# Nanobody substitutions against an FMN-binding protein from Kiritimatiellota

The modelled nanobody covered a patch of helix and neighbouring loops on its target, an FMN-binding protein from Kiritimatiellota (possibly one domain of it). This surface mixed acidic, polar and hydrophobic side chains. Every structure and every effect on binding described here was computed, and none was measured.

Target sequence: MNSKCRQILLLIWLSLAGLSQSGVASDSFVQGVLGELPAEEKILLRGEVLDAIRTVYGNRYPASSVSYWEKAGRRVWILKSRGKHGYVEAGFVTEAERLVRVRVLDSKEVRGKVIETERFLKQFVGSGLDETHQLDQRVDGVSGATVSVNALKKMALVALVLDSFVSDGISPCL

Starting nanobody: QVQLVESGGGLVQPGRSLRLSCAASGYDFSISIMAWYRQAPGKQRELVASILAERIAKYADSVKGRFTISRDNGKNTVYLQMNSLKPEDTAVYYCNVGLGEYWGQGTQVTVSS

A model of the two together, with the target as the first chain:
Amino acid sequence: MNSKCRQILLLIWLSLAGLSQSGVASDSFVQGVLGELPAEEKILLRGEVLDAIRTVYGNRYPASSVSYWEKAGRRVWILKSRGKHGYVEAGFVTEAERLVRVRVLDSKEVRGKVIETERFLKQFVGSGLDETHQLDQRVDGVSGATVSVNALKKMALVALVLDSFVSDGISPCL
Amino acid sequence: QVQLVESGGGLVQPGRSLRLSCAASGYDFSISIMAWYRQAPGKQRELVASILAERIAKYADSVKGRFTISRDNGKNTVYLQMNSLKPEDTAVYYCNVGLGEYWGQGTQVTVSS
């Protein structure tokens, strides 16, 4: 991150203190995936980034920025989406424009525990964006958990779209 | 009323290049996916390239590395740069918005010696 971007993020951080802070579960996931905990970065959901997110998410994403961590071409994205009984927070790992891991970090879903299993979540591994900007792999739903599965699919699309923006050199600050 | 107007088609020799343009009006395309489709004689219309925002482009396998889609949301225009054209690229090319929601009238591209 260049010094101009760090200065802008610092000013935004001070004015937005308390809006979003990574927790212990998020930091542990990042540490486990990257082998260290690099400086947290944020991408603001404004301009063309916001337009793209609205298109693939289908509604307003429930935050004004998304946190990510990066090392050696691998990025960890912490995302949230509304489920049936509250928000689902999950970590998405991207590398070479593909998902390589997904983990549910926090969820208030009563019937959504199957979506937290590695057996279910591995269906996302290897996914990228197809020619219609949807996931290029099938994710089988779970009866009684449709809302939670759709939330994870939307978050996966958001992660892949944001990863494309950062890979193309779009400034994370603006 | 949404209007999509394609231009830039023509007859060219194999190996040459063409650049298609599609001017859009009556709709805010900054949010939507814009795309190029093509239809060869006797074949179904197929997706050639699509772009989300001004940056996230996807391509059919048959055109990867040869074709480039781009858009300028300030001008409400989408482009298709077609390099290294082959006879099998001969088709009517259609501008599309919204994954089939709105179509242009098409522009003919013919690649023949």

Residues are numbered sequentially along each chain, without an antibody numbering scheme. In each round a script made substitutions in the parent sequence, meaning the best design up to that point.

## Round 1: I33P

I33P: probably a worse binder, by prediction. In the parent, Ile33 of CDR1 lay against the target's Thr55 and His133, spanning a helix and a loop. With proline, the nanobody could not be placed reliably on the target. Proline has a shorter reach and no backbone NH, so it may have cost both packing and local backbone shape. The parent was kept.

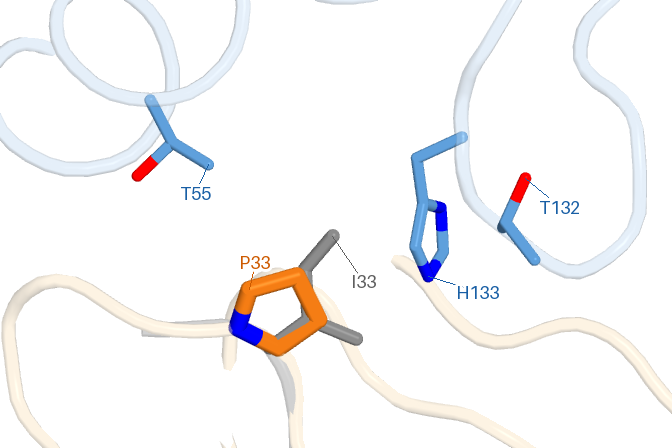
I33P near target Thr55, Thr132 and His133, with the old side chain in gray, the new one in orange and target residues in blue. Throughout, dashed lines are the polar contacts of just the one model drawn; the text follows the consensus of the predictions, so the two can differ.

## Round 2: S50N

Predicted effect on affinity, S50N: detrimental. Ser50, in the nanobody's CDR2, had hydrogen-bonded to the target's His133 and to the backbone of Glu131. The asparagine variant gave no dependable model of the complex. An amide can also form hydrogen bonds, but it is larger and holds its polar atoms farther out, which probably suited this close approach to the loop poorly. Ser50 stayed.

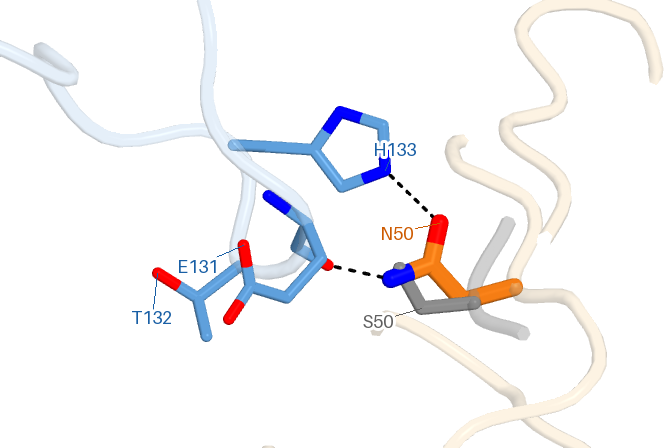
S50N beside target Glu131, Thr132 and His133.

## Round 3: I33R

As a variant of the parent sequence, I33R was predicted to be a weaker binder. It replaced the compact hydrocarbon resting on target Thr55 and His133 with a long, charged side chain, and the binding position became uncertain. Together with proline, this suggested that the site suited isoleucine's shape and nonpolar surface. The substitution was dropped.

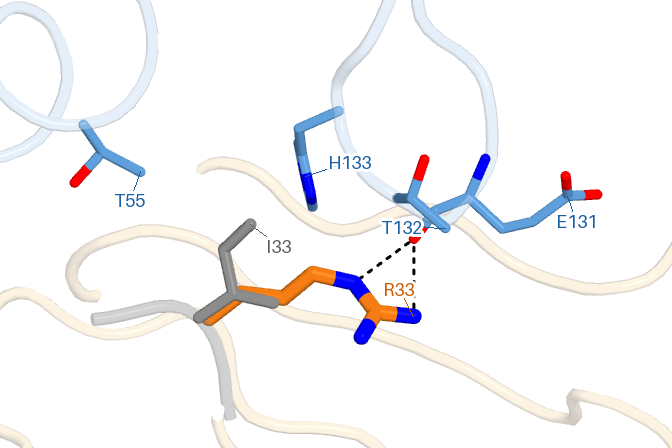
I33R with target Thr55, Glu131, Thr132 and His133.

## Round 4: S30T + S50N

S30T + S50N: predicted to be a poorer binder. Ser30 of CDR1 had only grazed the target's Asp51, whereas Ser50 had hydrogen-bonded to the target loop. No trustworthy arrangement emerged for the variant. S50N had done the same alone, so the result said little about Thr30. Neither was kept.

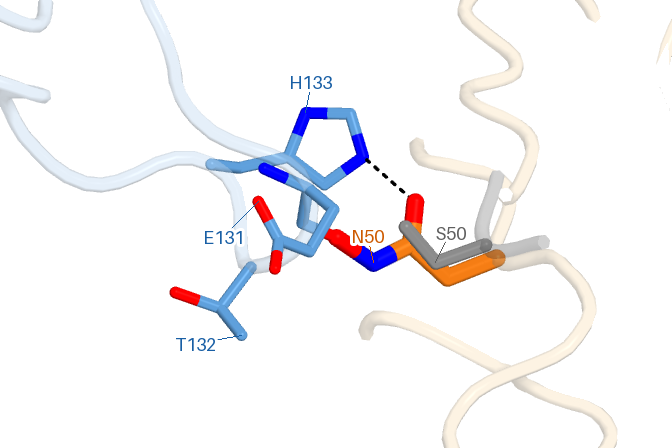
S50N, one of this round's substitutions, near target Glu131, Thr132 and His133.

## Round 5: S50Y + L99I

Expected effect on affinity, S50Y + L99I: unfavorable. The first substitution put an aromatic ring in place of the small serine, and the second moved the branch point of CDR3's Leu99, which had leaned on target Thr132. The complex could not be modelled with confidence. Crowding at position 50 would fit the asparagine result, although the two substitutions could not be separated. The parent was unchanged.

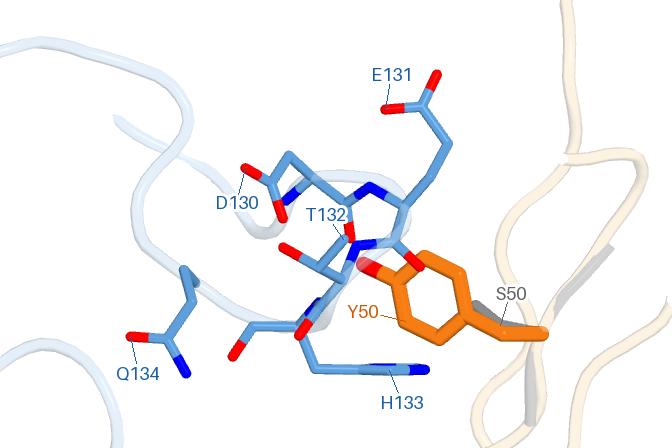
S50Y, laid onto the earlier design's pose, with the target loop from Asp130 to Gln134.

## Round 6: S30T + L99Y

Compared with the parent sequence, S30T + L99Y was predicted to bind about equally well. Thr30, like serine, just brushed target Asp51. Tyr99 gave up leucine's contact with target Thr132 and instead lay against Gln134 and hydrogen-bonded to it. Elsewhere, nanobody Leu52 reached target Val161, and nanobody Ile56 gained a backbone hydrogen bond to His133. The added contacts brought no clear benefit, and the pair was not carried forward.

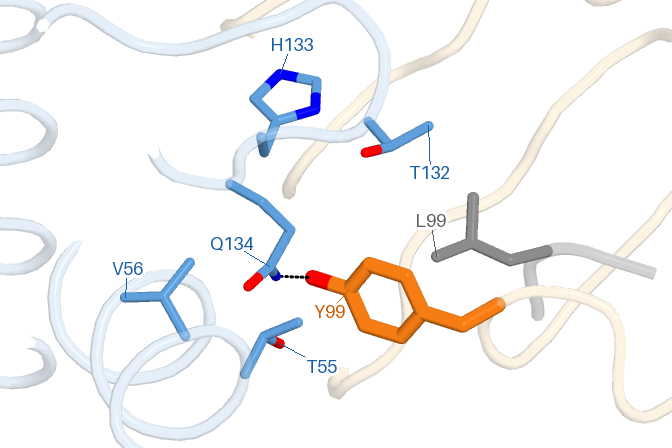
L99Y with target Thr55, Val56, Thr132, His133 and Gln134.

## Round 7: I33P + L52Y

I33P + L52Y: probably a weaker binder, according to the model. Nanobody Ile33 and Leu52 of CDR2 had shared the target's Thr55 and His133, with Leu52 also touching Ala52. Replacing both left no well-defined complex. Proline had already been harmful alone, so tyrosine's part remained unknown. Both were discarded.

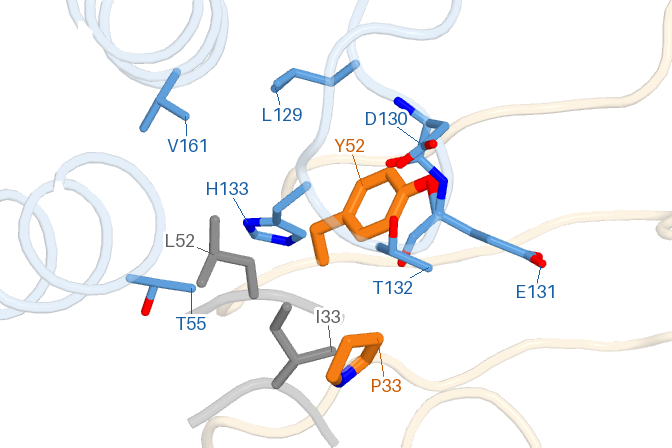
L52Y and I33P with target Thr55, Val161 and the loop from Leu129 to His133.

## Round 8: L52F

Computed effect on affinity, L52F: detrimental. Phenylalanine kept the position hydrophobic, yet the variant had no reliable placement. Leucine had nestled among target Ala52, Thr55 and His133, and a broad, rigid ring probably fitted that space less well. Tyrosine would have faced the same difficulty. Leu52 was retained.

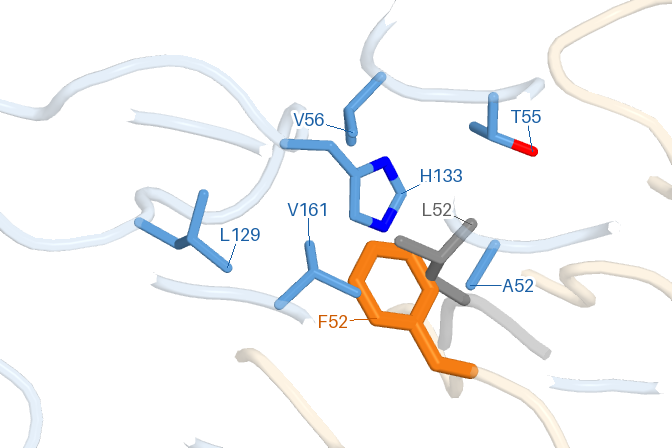
L52F among target Ala52, Thr55, Val56, Leu129, His133 and Val161.

## Round 9: I31H + E54V

As a variant of the parent sequence, I31H + E54V was predicted to be a stronger binder. In CDR1, Ile31 had offered a backbone hydrogen bond to target Thr55. His31 kept it and laid its polar ring against target Asp51 and Arg54. In CDR2, Glu54 had sat close to the target's Glu48, one negative charge beside another, while neutral Val54 made only a glancing contact there.

Relief of repulsion and better packing were both plausible causes, and neither substitution was tested alone. Nanobody Ala53 also settled on target Ala52, and the Leu52 and Ile56 contacts seen in round 6 reappeared. This variant became the parent.

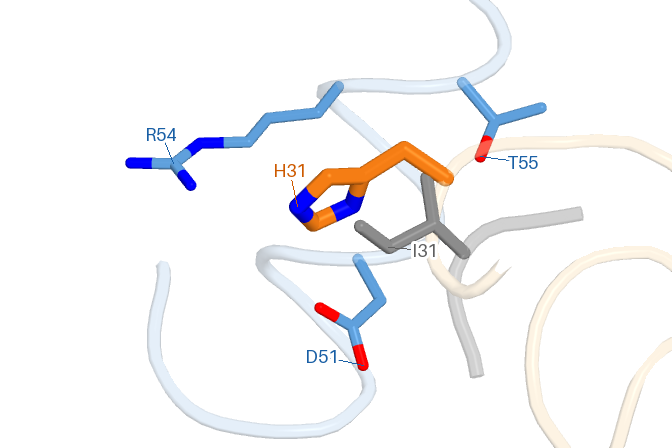
I31H next to target Asp51, Arg54 and Thr55.

## Round 10: I33F + R55Y

I33F + R55Y: predicted to be a much worse binder. Arg55 of CDR2 had formed a salt bridge with target Glu48 and rested against Ile170. Tyrosine could not supply that positive charge, and phenylalanine added bulk where Ile33 had met target Thr55 and His133. The model found no convincing complex, and either substitution could have been responsible. Neither was adopted.

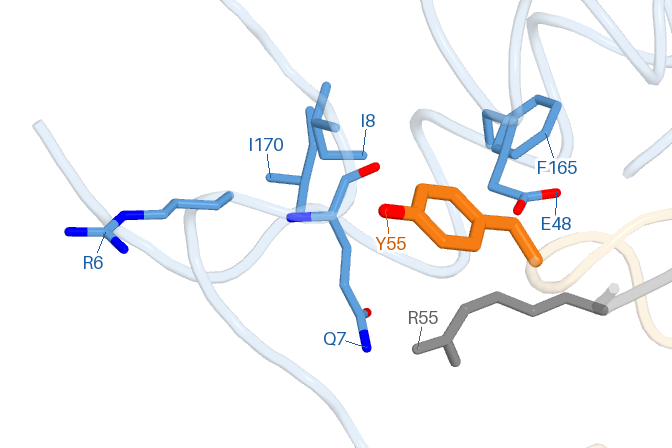
R55Y with target Arg6, Gln7, Ile8, Glu48, Phe165 and Ile170.

## Round 11: S32R

Effect on affinity, S32R: none expected. Ser32 of CDR1 had made only marginal contact with target Thr55, and arginine did no more. Although the target carried acidic residues in this region, the new charge found no partner and presumably remained in solvent. The parent kept its serine.

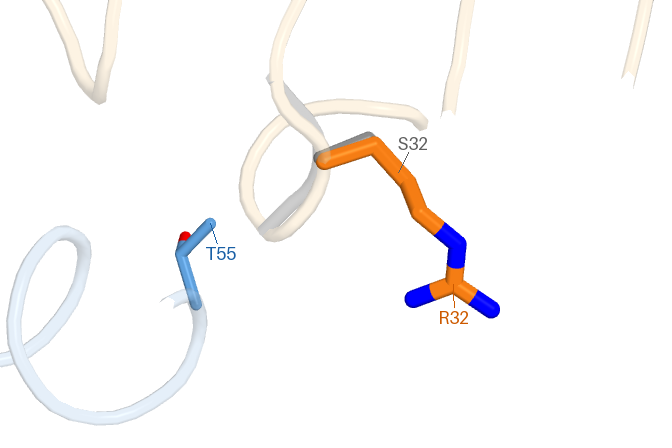
S32R beside target Thr55.

## Round 12: A57L

Relative to the parent sequence, A57L was predicted to be a far weaker binder. Ala57 of CDR2 had scarcely met target His133, but with leucine no credible binding position remained. So slight a contact did not explain the size of the loss. The larger side chain may have crowded the target loop or disturbed CDR2 itself. Ala57 stayed.

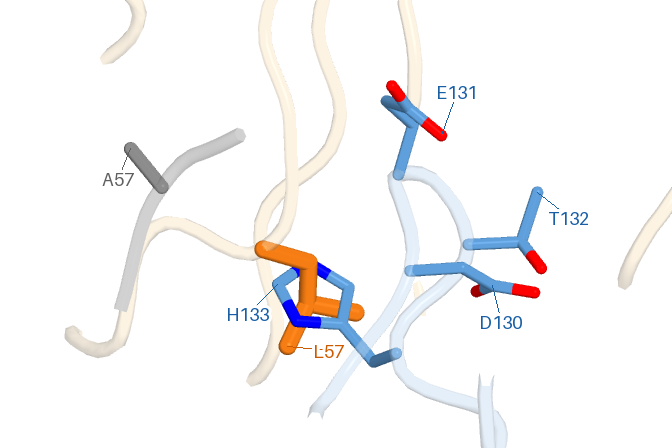
A57L, laid onto the earlier design's pose, near target Asp130, Glu131, Thr132 and His133.

## Round 13: I56M

I56M: probably a better binder, by prediction. In the parent, Ile56 of CDR2 had packed against target His133 and Phe165. Met56 kept the backbone hydrogen bond to His133, while its side chain lay on Val161 and Phe165. The longer, unbranched chain probably adapted better to this hydrophobic helix face. The gain came even though nanobody Leu99 lost its contact with target Thr132. Met56 entered the parent sequence.

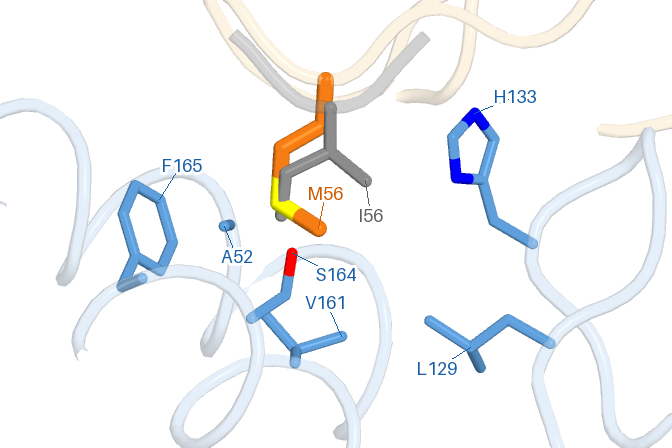
I56M among target Ala52, Leu129, His133, Val161, Ser164 and Phe165.

## Round 14: S30V

Predicted effect on affinity, S30V: beneficial. Ser30 had skimmed target Asp51 and Thr55, whereas valine packed against Asp51. Nanobody His31 lost its backbone hydrogen bond to Thr55, and in the resulting model it hydrogen-bonded to Asp51. A small nonpolar group may have seated this edge of CDR1 better. Threonine, similar in shape but polar, had not packed there in round 6, though in a different background. Val30 was carried forward.

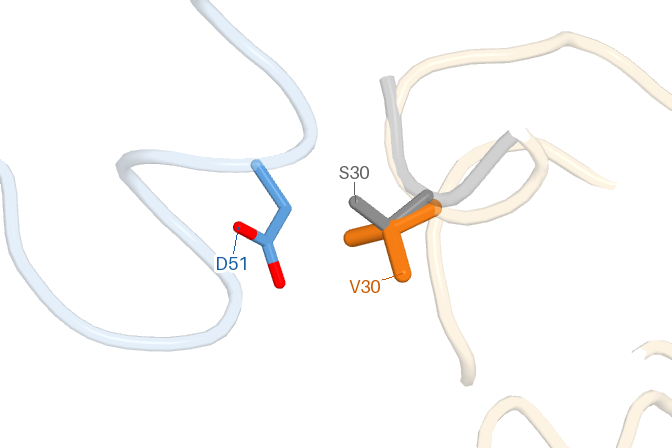
S30V against target Asp51.

## Round 15: H31Y + S32D

As a variant of the parent sequence, H31Y + S32D was predicted to be a much weaker binder. Like histidine, Tyr31 packed on target Asp51 and Arg54. It exchanged the hydrogen bond to Asp51 for one to Arg54 and regained the backbone bond to Thr55. Asp32, like serine, hardly reached Thr55.

These contacts did not account for so large a drop. Losing the bond to Asp51 or adding negative charge near an acidic surface may have contributed, but neither was isolated. The parent was kept.

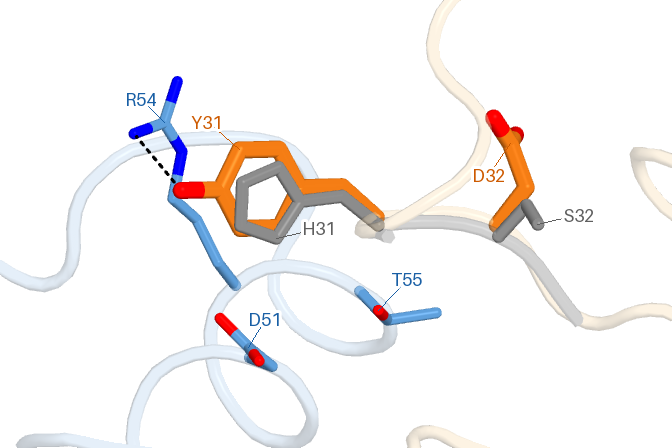
H31Y and S32D with target Asp51, Arg54 and Thr55.

## Final design: S30V + I31H + E54V + I56M

The best design came from round 14. It was predicted to bind far better than the starting nanobody, although its modelled interface was only moderately confident.

Final nanobody: QVQLVESGGGLVQPGRSLRLSCAASGYDFVHSIMAWYRQAPGKQRELVASILAVRMAKYADSVKGRFTISRDNGKNTVYLQMNSLKPEDTAVYYCNVGLGEYWGQGTQVTVSS

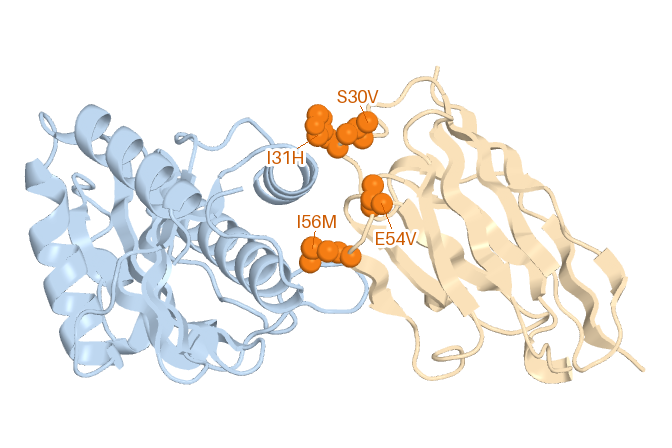
The whole final complex, with the target in pale blue, the nanobody in pale orange and the side chains that differ from the start as orange spheres.

## What the predictions favored on this target

CDR2 and CDR1 carried most of the modelled interface. At its centre, the predictions favored aliphatic Ile33 and Leu52 against the target's Thr55 and His133, and a small hydrogen-bonding Ser50 facing the Glu131 backbone and His133. Flexible, hydrophobic Met56 suited target Val161 and Phe165. Nanobody Leu47, Lys58 and Leu99 added contacts along the target loop.

Along the acidic helix, the favored design had a small nonpolar Val30 and a hydrogen-bonding His31 at target Asp51. Near target Glu48, it had neutral Val54 and a salt bridge from Arg55. The evidence for positions 31, 54 and 55 came only from paired substitutions. Position 32 tolerated arginine, and position 99 accepted tyrosine alongside S30T, neither with a gain.

The predictions argued against proline or arginine at 33, an aromatic ring at 52, and larger side chains at 50 or 57. More tentatively, they disfavored acidic residues near the target's Glu48 and Asp51.